# Mutating an antibody Fv against a Burkholderiales DUF4936 protein

The target is a DUF4936 domain-containing protein from Burkholderiales, and the sequence used here may represent a single domain of it.

Target sequence: MARRLYVYYRVPQALLAATVAAVRQVQTALAAAHPGLQTELLRRPELRDGEVTLMETYAGPLSEAVFAAITQATSALPQPRHSEWFQPLE

The site is a largely helical surface bordered by a loop and strands. The binder is an antibody Fv.

Starting design: VH: EVKLQQSGAELARPGTSVKLSCKASGYTFTLYNMQWIKQRPGQGLEWIGAVVPFIGGTRFSQKFKGKATLTADKSSSTAYMQLSSLSSEDSAVYFCARLFVTAGGGFHQAFDYWGQGTSVTVSA VL: DIVMTQSQKFMSTSIGDRVSITCKASQNVDNYVAWYQQKPGQSPKLLIYSASKRYTGVPDRFIGSESGTDFTLTISNMQSEDLADYFCQQSYGSPWAFGAGTKLELK

Backbone model:
């Protein structure tokens, strides 16, 4: 229930603005459709091989249905996508 | 009940275009991506690409970039594929199929509902 | 690109037999493999996903298994309605790819 999904990938600087806009559109739509879903879009401060590393974050009640919705909605965003699951330490 | 209803057979001349449709019912159209698959007679299946109705995005196999254009109309719950610059190699049955995504530790994806197929015949 | 190879295009079998259809991936695809059945003039039907899980409504005689990059669909008690083409498909990497298919025939 309190799981967090982190998805990251690199983007050429020339494509950064368009990619950020696309991710924000998807995250806004997902947050509107799924009460309690928290989303963020982060970047690494430094470049890696001349590219920007972006990280999408998803937190909240990540049910099977919400996870499937995230997967469906984000499939047109940059590939390959690296994903990791975390739980808060309590 | 989930149903994907595809448009009727197409008979086309080389160099022209056709636009195929796939009307979805029995589920919320914007929650599932729609795939397009090519099958030539007596041959295997080729993945063409997908449309993401939720946001209007697309993905393509590199082989089909420039050949296929994928769109979706949310208001009619219908996905479309246009095939351009038709040649005899485009003669095939074309399927739409819904993306099934499993939970449980990975992005397992398969095609759980398929349309009945649309035959496209390109002849002079 | 990842290639899925079904080396047997045709397999002869009899009603009641145990038959195994194989599919080999050109690289590691984890368990991101599905199997489809297609009868003449029909669209494919999903049988197996995640290499070994039966989709809803699929009879227990359909068994998916994996060993490394080798994937197998086994039909444990072949029925007349199981005469069809069978395709494997990987969803590990883009572009998604199908095997060329294996057609089951009666002896």
């Amino acid at each position: 229930m309190a799981r967090r999904l982190y998805v990251y990938y690199r983007v050429p600087q020339a494509l950064l603005a368009a990619t950020v806009a696309a991710v924000r559109q998807v995250q806004t739509a997902l947050a509107a459709a799924h009460p309690g879903l928290q989303t963020e879009l982060l970047r690494r401060p430094e470049l890696r091989d001349g590219e920007v590393t972006l990280m999408e974050t998803y937190a909240g009640p990540l049910s099977e249905a919400v996870f499937a919705a995230i997967t469906q909605a984000t499939s047109a965003l940059p590939q390959p996508r690296h994903s990791e699951w975390f739980q808060p330490l309590e | 009940e989930v149903k994907l209803q595809q448009s009727g057979a197409e008979l086309a001349r080389p160099g022209t275009s056709v636009k195929l449709s796939c009307k979805a019912s029995g589920y919320t159209f914007t929650l599932y991506n729609m795939q397009w698959i090519k099958q030539r007679p007596g041959q295997g299946l080729e993945w063409i690409g997908a449309v993401v109705p939720f946001i209007g995005g697309t993905r393509f196999s590199q082989k089909f970039k420039g050949k296929a254009t994928l769109t979706a109309d949310k208001s009619s719950s219908t996905a479309y594929m246009q095939l351009s610059s038709l040649s005899s190699e485009d003669s095939a049955v074309y399927f739409c199929a819904r993306l099934f995504v499993t939970a449980g530790g990975g992005f397992h994806q398969a095609f759980d509902y398929w349309g009945q197929g649309t035959s496209v015949t390109v002849s002079a | 690109d990842i290639v899925m190879t079904q080396s047997q295009k045709f397999m002869s079998t009899s009603i009641g037999d145990r038959v195994s259809i194989t599919c080999k991936a050109s690289q590691n695809v984890d368990n991101y493999v599905a199997w489809y059945q297609q009868k003449p003039g029909q669209s494919p039907k999903l049988l197996i996903y995640s290499a070994s899980k039966r989709y809803t409504g699929v009879p227990d005689r359909f068994i998916g298994s994996e060993s490394g990059t080798d994937f197998t669909l086994t039909i444990s008690n072949m029925q007349s309605e199981d005469l069809a083409d069978y395709f494997c498909q990987q969803s590990y990497g883009s572009p998604w790819a199908f095997g060329a298919g294996t057609k089951l025939e009666l002896k």

Residues are numbered sequentially along each chain. The prefixes H: and L: mark the antibody's heavy and light chains, and target residues carry no prefix. All structures and outcomes described here are predictions from a structural model, plausible but untested by experiment.

Initially, the heavy chain supplies the interface. H:Asn33 of CDR-H1 and H:Leu99 of CDR-H3 form hydrogen bonds with Gln72. CDR-H2 covers a nonpolar patch comprising Val26, Ala29, Leu30 and Ala73, while CDR-H3 follows the helix from Glu64 to Gln72 and reaches Ser83. Each variant is made from the best design so far and compared with it, and only improvements are carried forward.

## H:L31M, H:L99A and H:G106L

This variant combines three mutations. H:Leu31 in CDR-H1 grazes Gln72, H:Leu99 in CDR-H3 rests against Gln72 and bonds to it through its own backbone, and H:Gly106, also in CDR-H3, just reaches Phe67.

Predicted binding is much weaker, and the antibody can no longer be placed reliably on the target. Shortening H:Leu99 may remove support around Gln72, but this variant cannot separate the three effects.

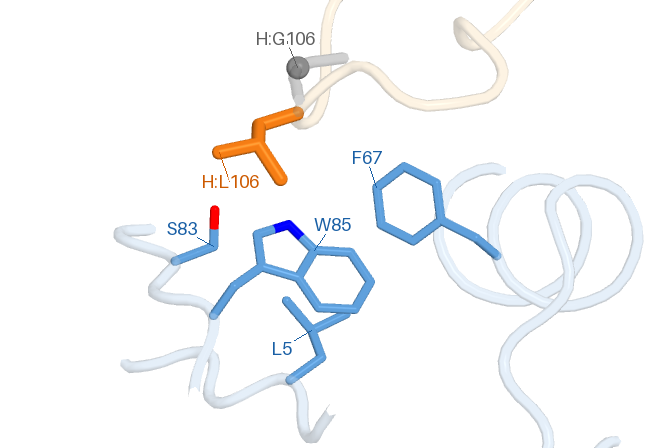
H:G106L is shown with target Leu5, Phe67, Ser83 and Trp85, with the old residue in gray, the new side chain in orange and the target's residues in blue. Only one of the repeated predictions is pictured each time, with dashes for its possible hydrogen bonds; the description keeps to bonds found in a majority of the models.

## H:F54V

H:Phe54 in CDR-H2 lays its ring against Ala29, Leu30 and Ala73, bridging two target helices. Here it becomes valine.

The mutation is predicted to weaken binding and leaves the antibody's position uncertain. Valine is nonpolar but branches close to the backbone, so it probably lacks the reach to span this patch.

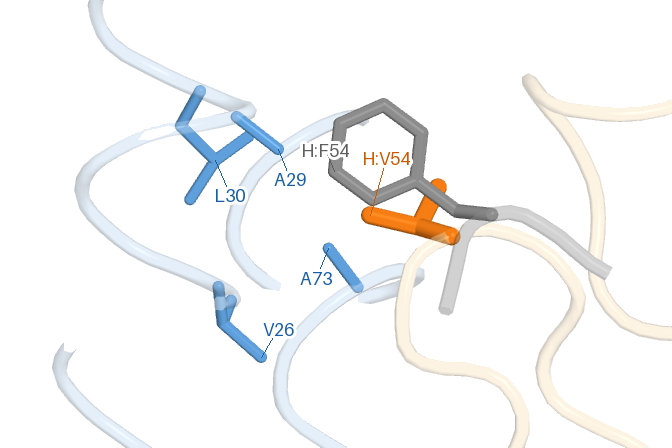
H:F54V is overlaid on the earlier design's pose, beside target Val26, Ala29, Leu30 and Ala73.

## L:S94D

Aspartate replaces L:Ser94, a CDR-L3 residue with no consistent target contact.

The modelled interface improves, and L:S94D is carried forward. The aspartate lies against Gln79 in the target loop. Its longer, polar side chain plausibly reaches a partner that serine cannot, giving the light chain a foothold beside the heavy chain's site.

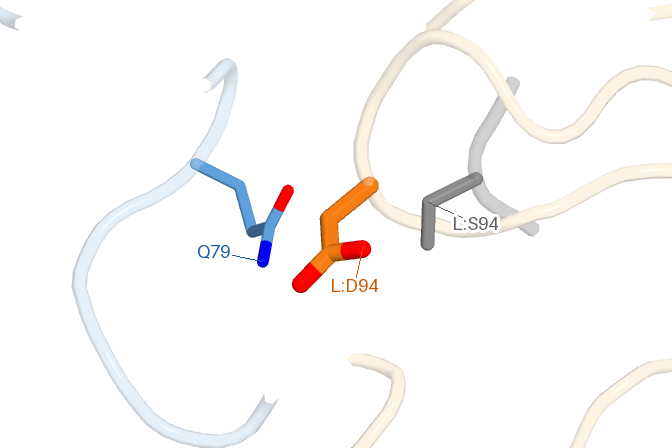
L:S94D is shown beside target Gln79.

## H:F54S

In the best design so far, H:Phe54 contacts Ala33 as well as Ala29, Leu30 and Ala73. This variant substitutes serine.

The change is predicted to be strongly deleterious, and no dependable arrangement of the complex emerges. A small hydroxyl-bearing side chain would presumably leave most of the hydrophobic patch uncovered.

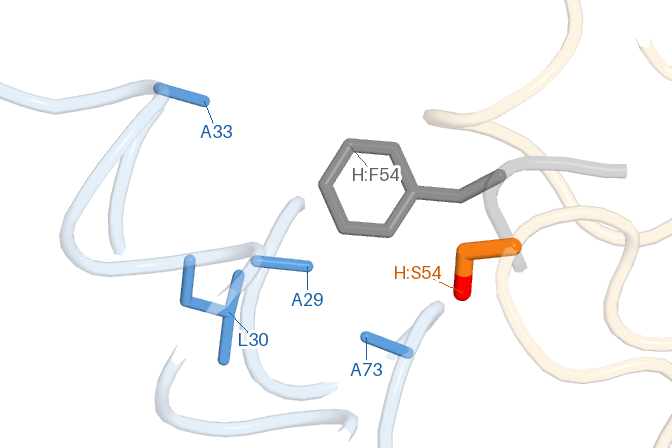
H:F54S is shown with target Ala29, Leu30, Ala33 and Ala73.

## H:F54H

Histidine offers a different aromatic ring in place of H:Phe54, which covers Leu30 and the three neighbouring alanines.

The modelled interface deteriorates sharply, to the point that new contacts cannot be assigned. A flat ring alone appears insufficient: histidine's nitrogens are costly to remove from water, and these target side chains offer no hydrogen bonds in return.

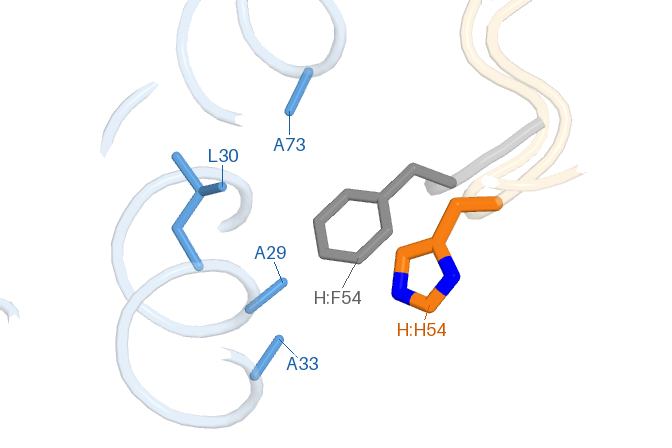
H:F54H is superimposed on the earlier design's pose, with target Ala29, Leu30, Ala33 and Ala73.

## H:I55V

H:Ile55 in CDR-H2 makes only glancing contact with Val26, Ala29 and Ala73 in the best design so far. Mutation to valine shortens it by one carbon while retaining the branch.

Predicted binding is stronger, so H:I55V is kept alongside L:S94D. The valine settles against Val26. The smaller side chain may fit the edge of the patch more closely, trading scattered light touches for firmer packing.

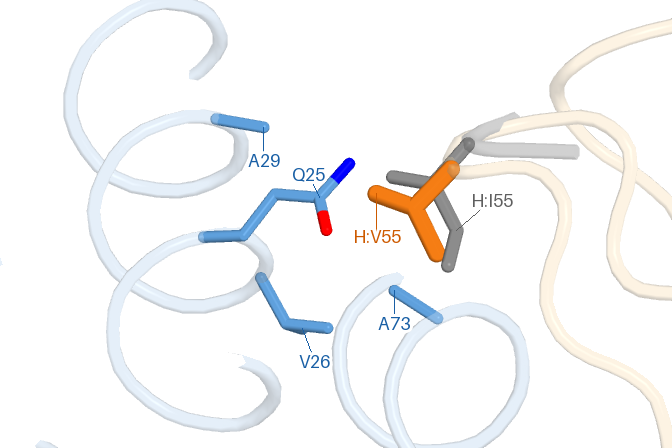
H:I55V is shown with target Gln25, Val26, Ala29 and Ala73.

## H:F54Q

Glutamine takes the place of H:Phe54, whose ring still sits over Ala29, Leu30, Ala33 and Ala73.

This is predicted to weaken binding greatly, and the model finds no convincing placement for the antibody. Glutamine has length and flexibility, but its polar amide is probably ill suited to a hydrocarbon surface. The position seems to need reach and nonpolar character together.

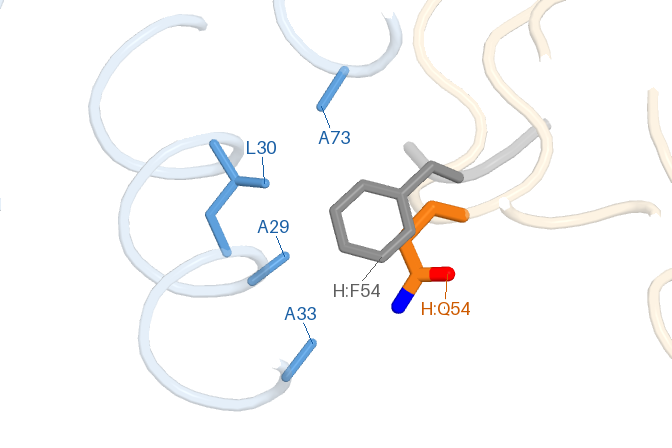
H:F54Q is shown with target Ala29, Leu30, Ala33 and Ala73.

## H:G106L

H:Gly106 in CDR-H3, which now has no persistent contact with the target, is changed to leucine on its own.

The mutation is predicted to be neutral and is not retained. Leucine finds no lasting contact either. Although the background differs, this tolerance suggests that the earlier triple variant suffers from H:L31M, H:L99A or the combination of changes.

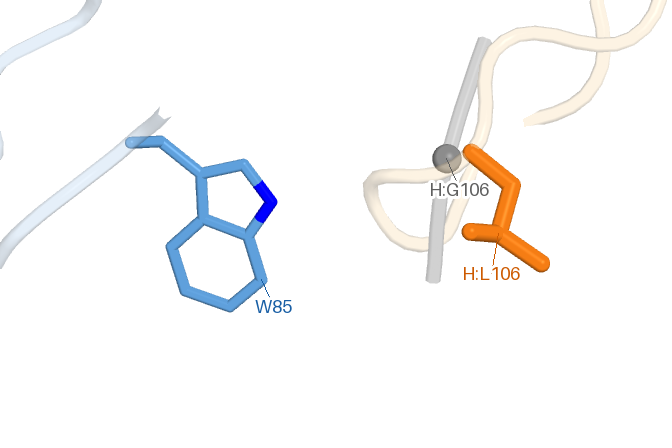
H:G106L is shown with target Trp85.

## L:A51T

L:Ala51 in CDR-L2 makes no regular contact with the target. Threonine adds a hydroxyl and a methyl group there.

Predicted binding is essentially unchanged, and alanine stays. Threonine likewise engages nothing on the target, probably because the position lies too far from the site.

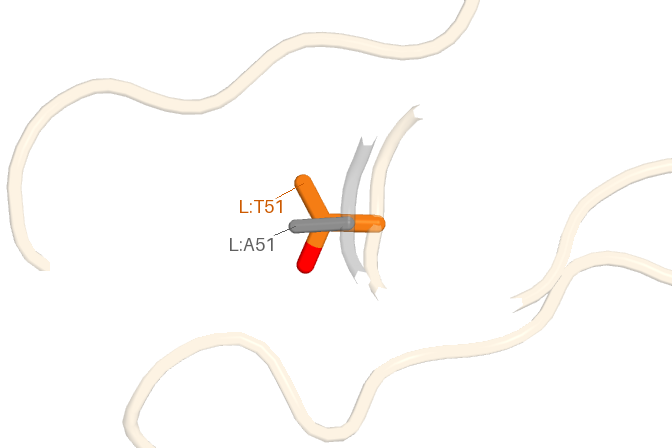
L:A51T is shown, with no target residue near enough to be drawn.

## H:N33M

H:Asn33 in CDR-H1 lies against Gln72 and hydrogen-bonds to its side chain and backbone, as well as to Ser75. This variant introduces methionine.

The modelled interface deteriorates markedly. The bond from the residue's own backbone to Gln72 survives, but its other hydrogen bonds disappear, and methionine simply leans on Ser75. Contacts appear elsewhere, between H:Tyr32 and Gln72, H:Phe107 and Val7, and L:Tyr92 and Pro80, without compensating. The likely cost lies in placing a longer, nonpolar side chain where a compact hydrogen-bonding one fits.

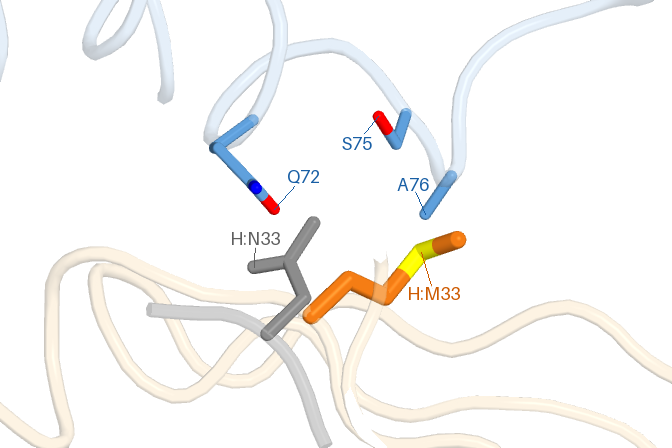
H:N33M is shown with target Gln72, Ser75 and Ala76.

## H:L31I

H:Leu31 in CDR-H1, which only brushes Gln72, is exchanged for its isomer isoleucine.

The modelled interface is about as good as before, and leucine remains. Isoleucine touches Gln72 just as lightly, consistent with a peripheral position. This makes H:L99A the likelier source of the triple variant's loss, although neither it nor H:L31M is tested alone.

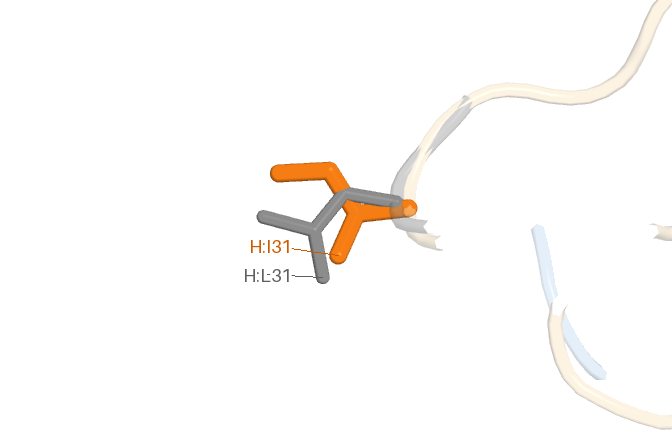
H:L31I is shown, with no target residue close enough to appear.

## H:N33S, H:F54M and H:R59K

Three interface residues change together. H:Asn33 hydrogen-bonds to Gln72 and Ser75, and H:Phe54 covers Ala29, Leu30, Ala33 and Ala73. H:Arg59 in CDR-H2 bonds to the backbone of Ser75 and lies against Gln79.

The combination is predicted to strengthen binding, and all three mutations join the best design so far. H:Ser33 keeps the hydrogen bond to Ser75 and the one from its own backbone to Gln72. H:Met54 covers Ala29, Leu30 and Ala73, while H:Lys59 bonds to the backbones of Ser75 and Leu77 and rests on Ala76. Elsewhere, H:Tyr32 gains contact with Gln72, H:Val55 with Gln25, and H:Phe107 with Val7.

Serine plausibly preserves the compact polarity needed at H:33. Methionine, unlike the earlier replacements at H:54, is both long and nonpolar, and lysine's ammonium group suits the loop's backbone carbonyls. No single mutation can be credited, however, because none is isolated.

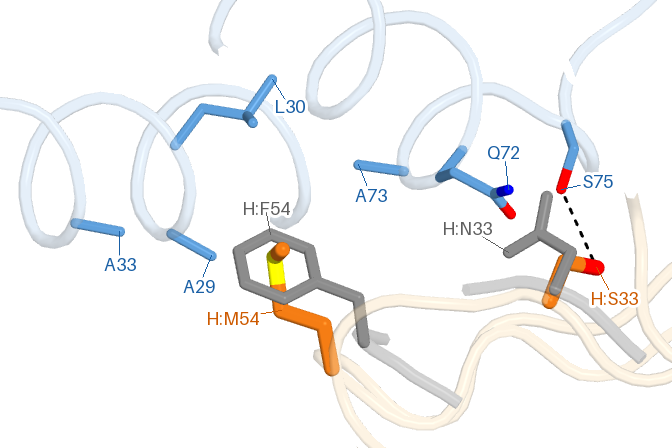
H:F54M and H:N33S are shown with target Ala29, Leu30, Ala33, Gln72, Ala73 and Ser75.

## H:G104D

H:Gly104 in CDR-H3 lies at the limit of contact with Phe67. Aspartate introduces a side chain and a negative charge.

The effect is predicted to be neutral, so glycine is kept. Contact with Phe67 remains marginal, and the carboxylate may simply stay exposed to solvent.

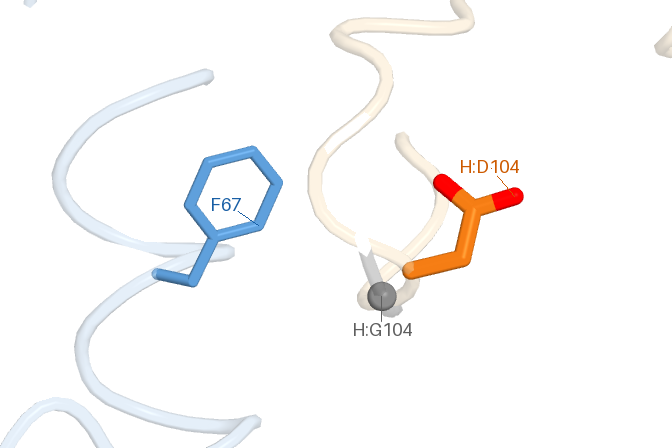
H:G104D is shown beside target Phe67.

## L:Y92L

L:Tyr92 in CDR-L3 sits against Pro80 of the target loop and is here replaced by leucine.

Predicted binding is weaker. Leucine still meets Pro80, but the neighbouring L:Ser91 loses the hydrogen bond from its backbone to Gln79. Aromatic rings often pair well with proline, and tyrosine may also hold CDR-L3 in the position that this bond requires.

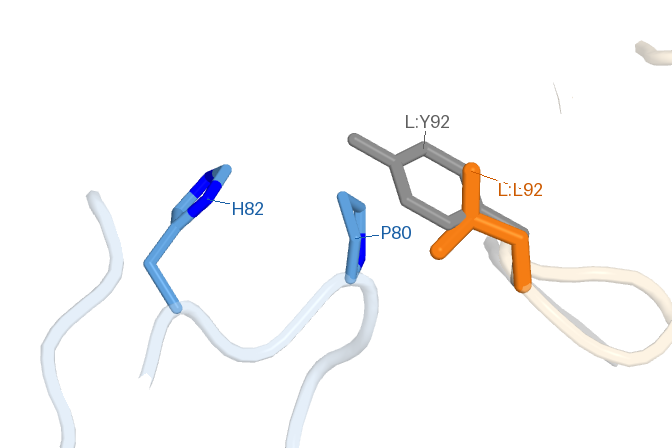
L:Y92L is shown with target Pro80 and His82.

## L:G93A

L:Gly93 in CDR-L3 skims Gln79 and Pro80. Alanine adds a methyl group at this position.

The modelled interface neither improves nor deteriorates appreciably, and the mutation is set aside. Alanine makes the same faint contacts, suggesting that a methyl group fits but adds little.

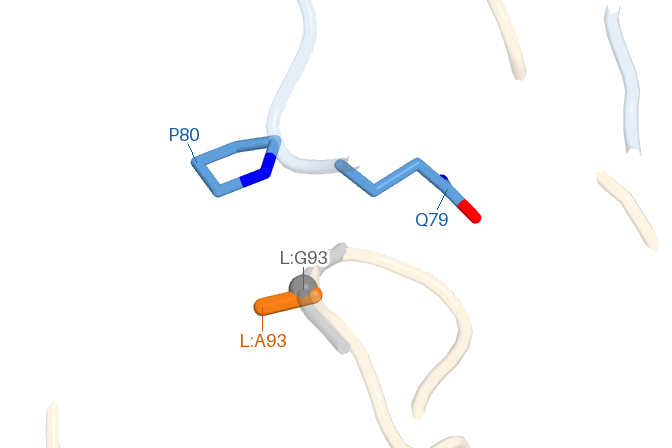
L:G93A is shown with target Gln79 and Pro80.

## L:G93L

The same glycine, in light contact with Gln79 and Pro80, now becomes leucine.

This mutation is predicted to be deleterious. Leucine engages those residues no more closely, while L:Asp94 loses its hydrogen bond to the Gln79 backbone and H:Met54 loses contact with Ala73. Since alanine is tolerated, bulk is the likely problem, perhaps shifting the antibody enough to disturb both chains' contacts.

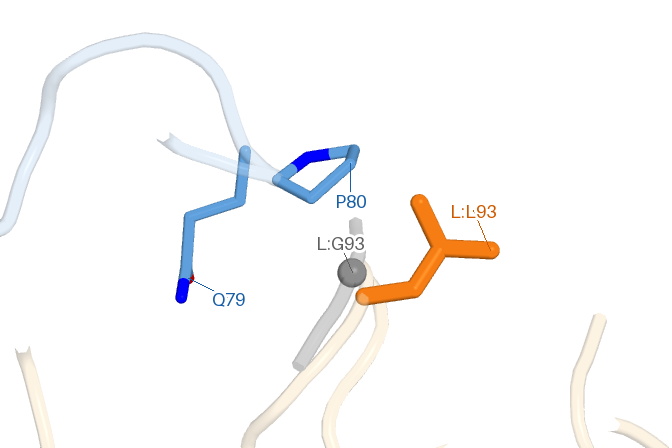
L:G93L is shown with target Gln79 and Pro80.

## L:D94T

L:Asp94 in CDR-L3 lies against Gln79 and forms a hydrogen bond with its backbone. This variant substitutes threonine.

The change is predicted to weaken binding, and aspartate stays. Threonine makes no sustained target contact, and the bonds from L:Ser91 to Gln79 and from H:Lys59 to Ser75 are also lost. H:Gln109 in CDR-H3 gains a bond to the Ser75 backbone but gives up contact with Thr71. Like the original serine, threonine probably lacks the reach and hydrogen-bond accepting strength of the carboxylate.

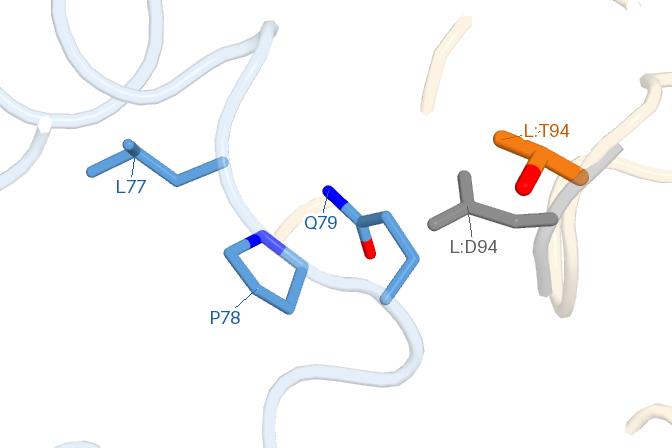
L:D94T is shown with target Leu77, Pro78 and Gln79.

## The design with H:N33S, H:F54M, H:I55V, H:R59K and L:S94D

The best design overall carries these five mutations. Its predicted binding is much stronger than that of the starting design, and its interface is modelled with confidence.

Final sequence: VH: EVKLQQSGAELARPGTSVKLSCKASGYTFTLYSMQWIKQRPGQGLEWIGAVVPMVGGTKFSQKFKGKATLTADKSSSTAYMQLSSLSSEDSAVYFCARLFVTAGGGFHQAFDYWGQGTSVTVSA VL: DIVMTQSQKFMSTSIGDRVSITCKASQNVDNYVAWYQQKPGQSPKLLIYSASKRYTGVPDRFIGSESGTDFTLTISNMQSEDLADYFCQQSYGDPWAFGAGTKLELK

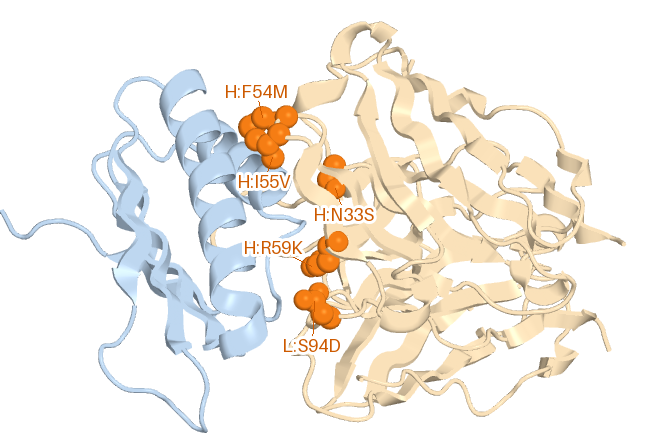
The whole final complex is shown with the target in pale blue, the binder in pale orange and the side chains that differ from the start as orange spheres.

## What the target wants from a binder

At the hydrophobic patch, the predictions favor a long, nonpolar side chain at H:54 to cover Ala29, Leu30 and Ala73. Phenylalanine serves, as does methionine alongside H:N33S and H:R59K, whereas short or polar replacements are disfavored. Next to it, valine is preferred to isoleucine at H:55, against Gln25 and Val26, and H:Val52 meets Ala73.

Around Gln72 and Ser75, they favor a small hydrogen-bonding residue at H:33, asparagine or the final design's serine, over methionine. H:Tyr32, H:Leu99 and H:Val101 surround Gln72, and H:Phe107 extends the packing from Phe67 and Thr71 to Val7, Arg81 and Ser83. The case for keeping these four rests mainly on their modelled contacts.

Along the target loop, the favored design uses H:Lys59 to bond to the Ser75 and Leu77 backbones, and L:Ser91, L:Asp94 and L:Trp96 to hold Gln79. The predictions prefer aspartate to a short hydroxyl side chain at L:94, and tyrosine to leucine at L:92, against Pro80. Between these two positions, they favor keeping L:93 as small as glycine or alanine and avoiding the bulk of leucine.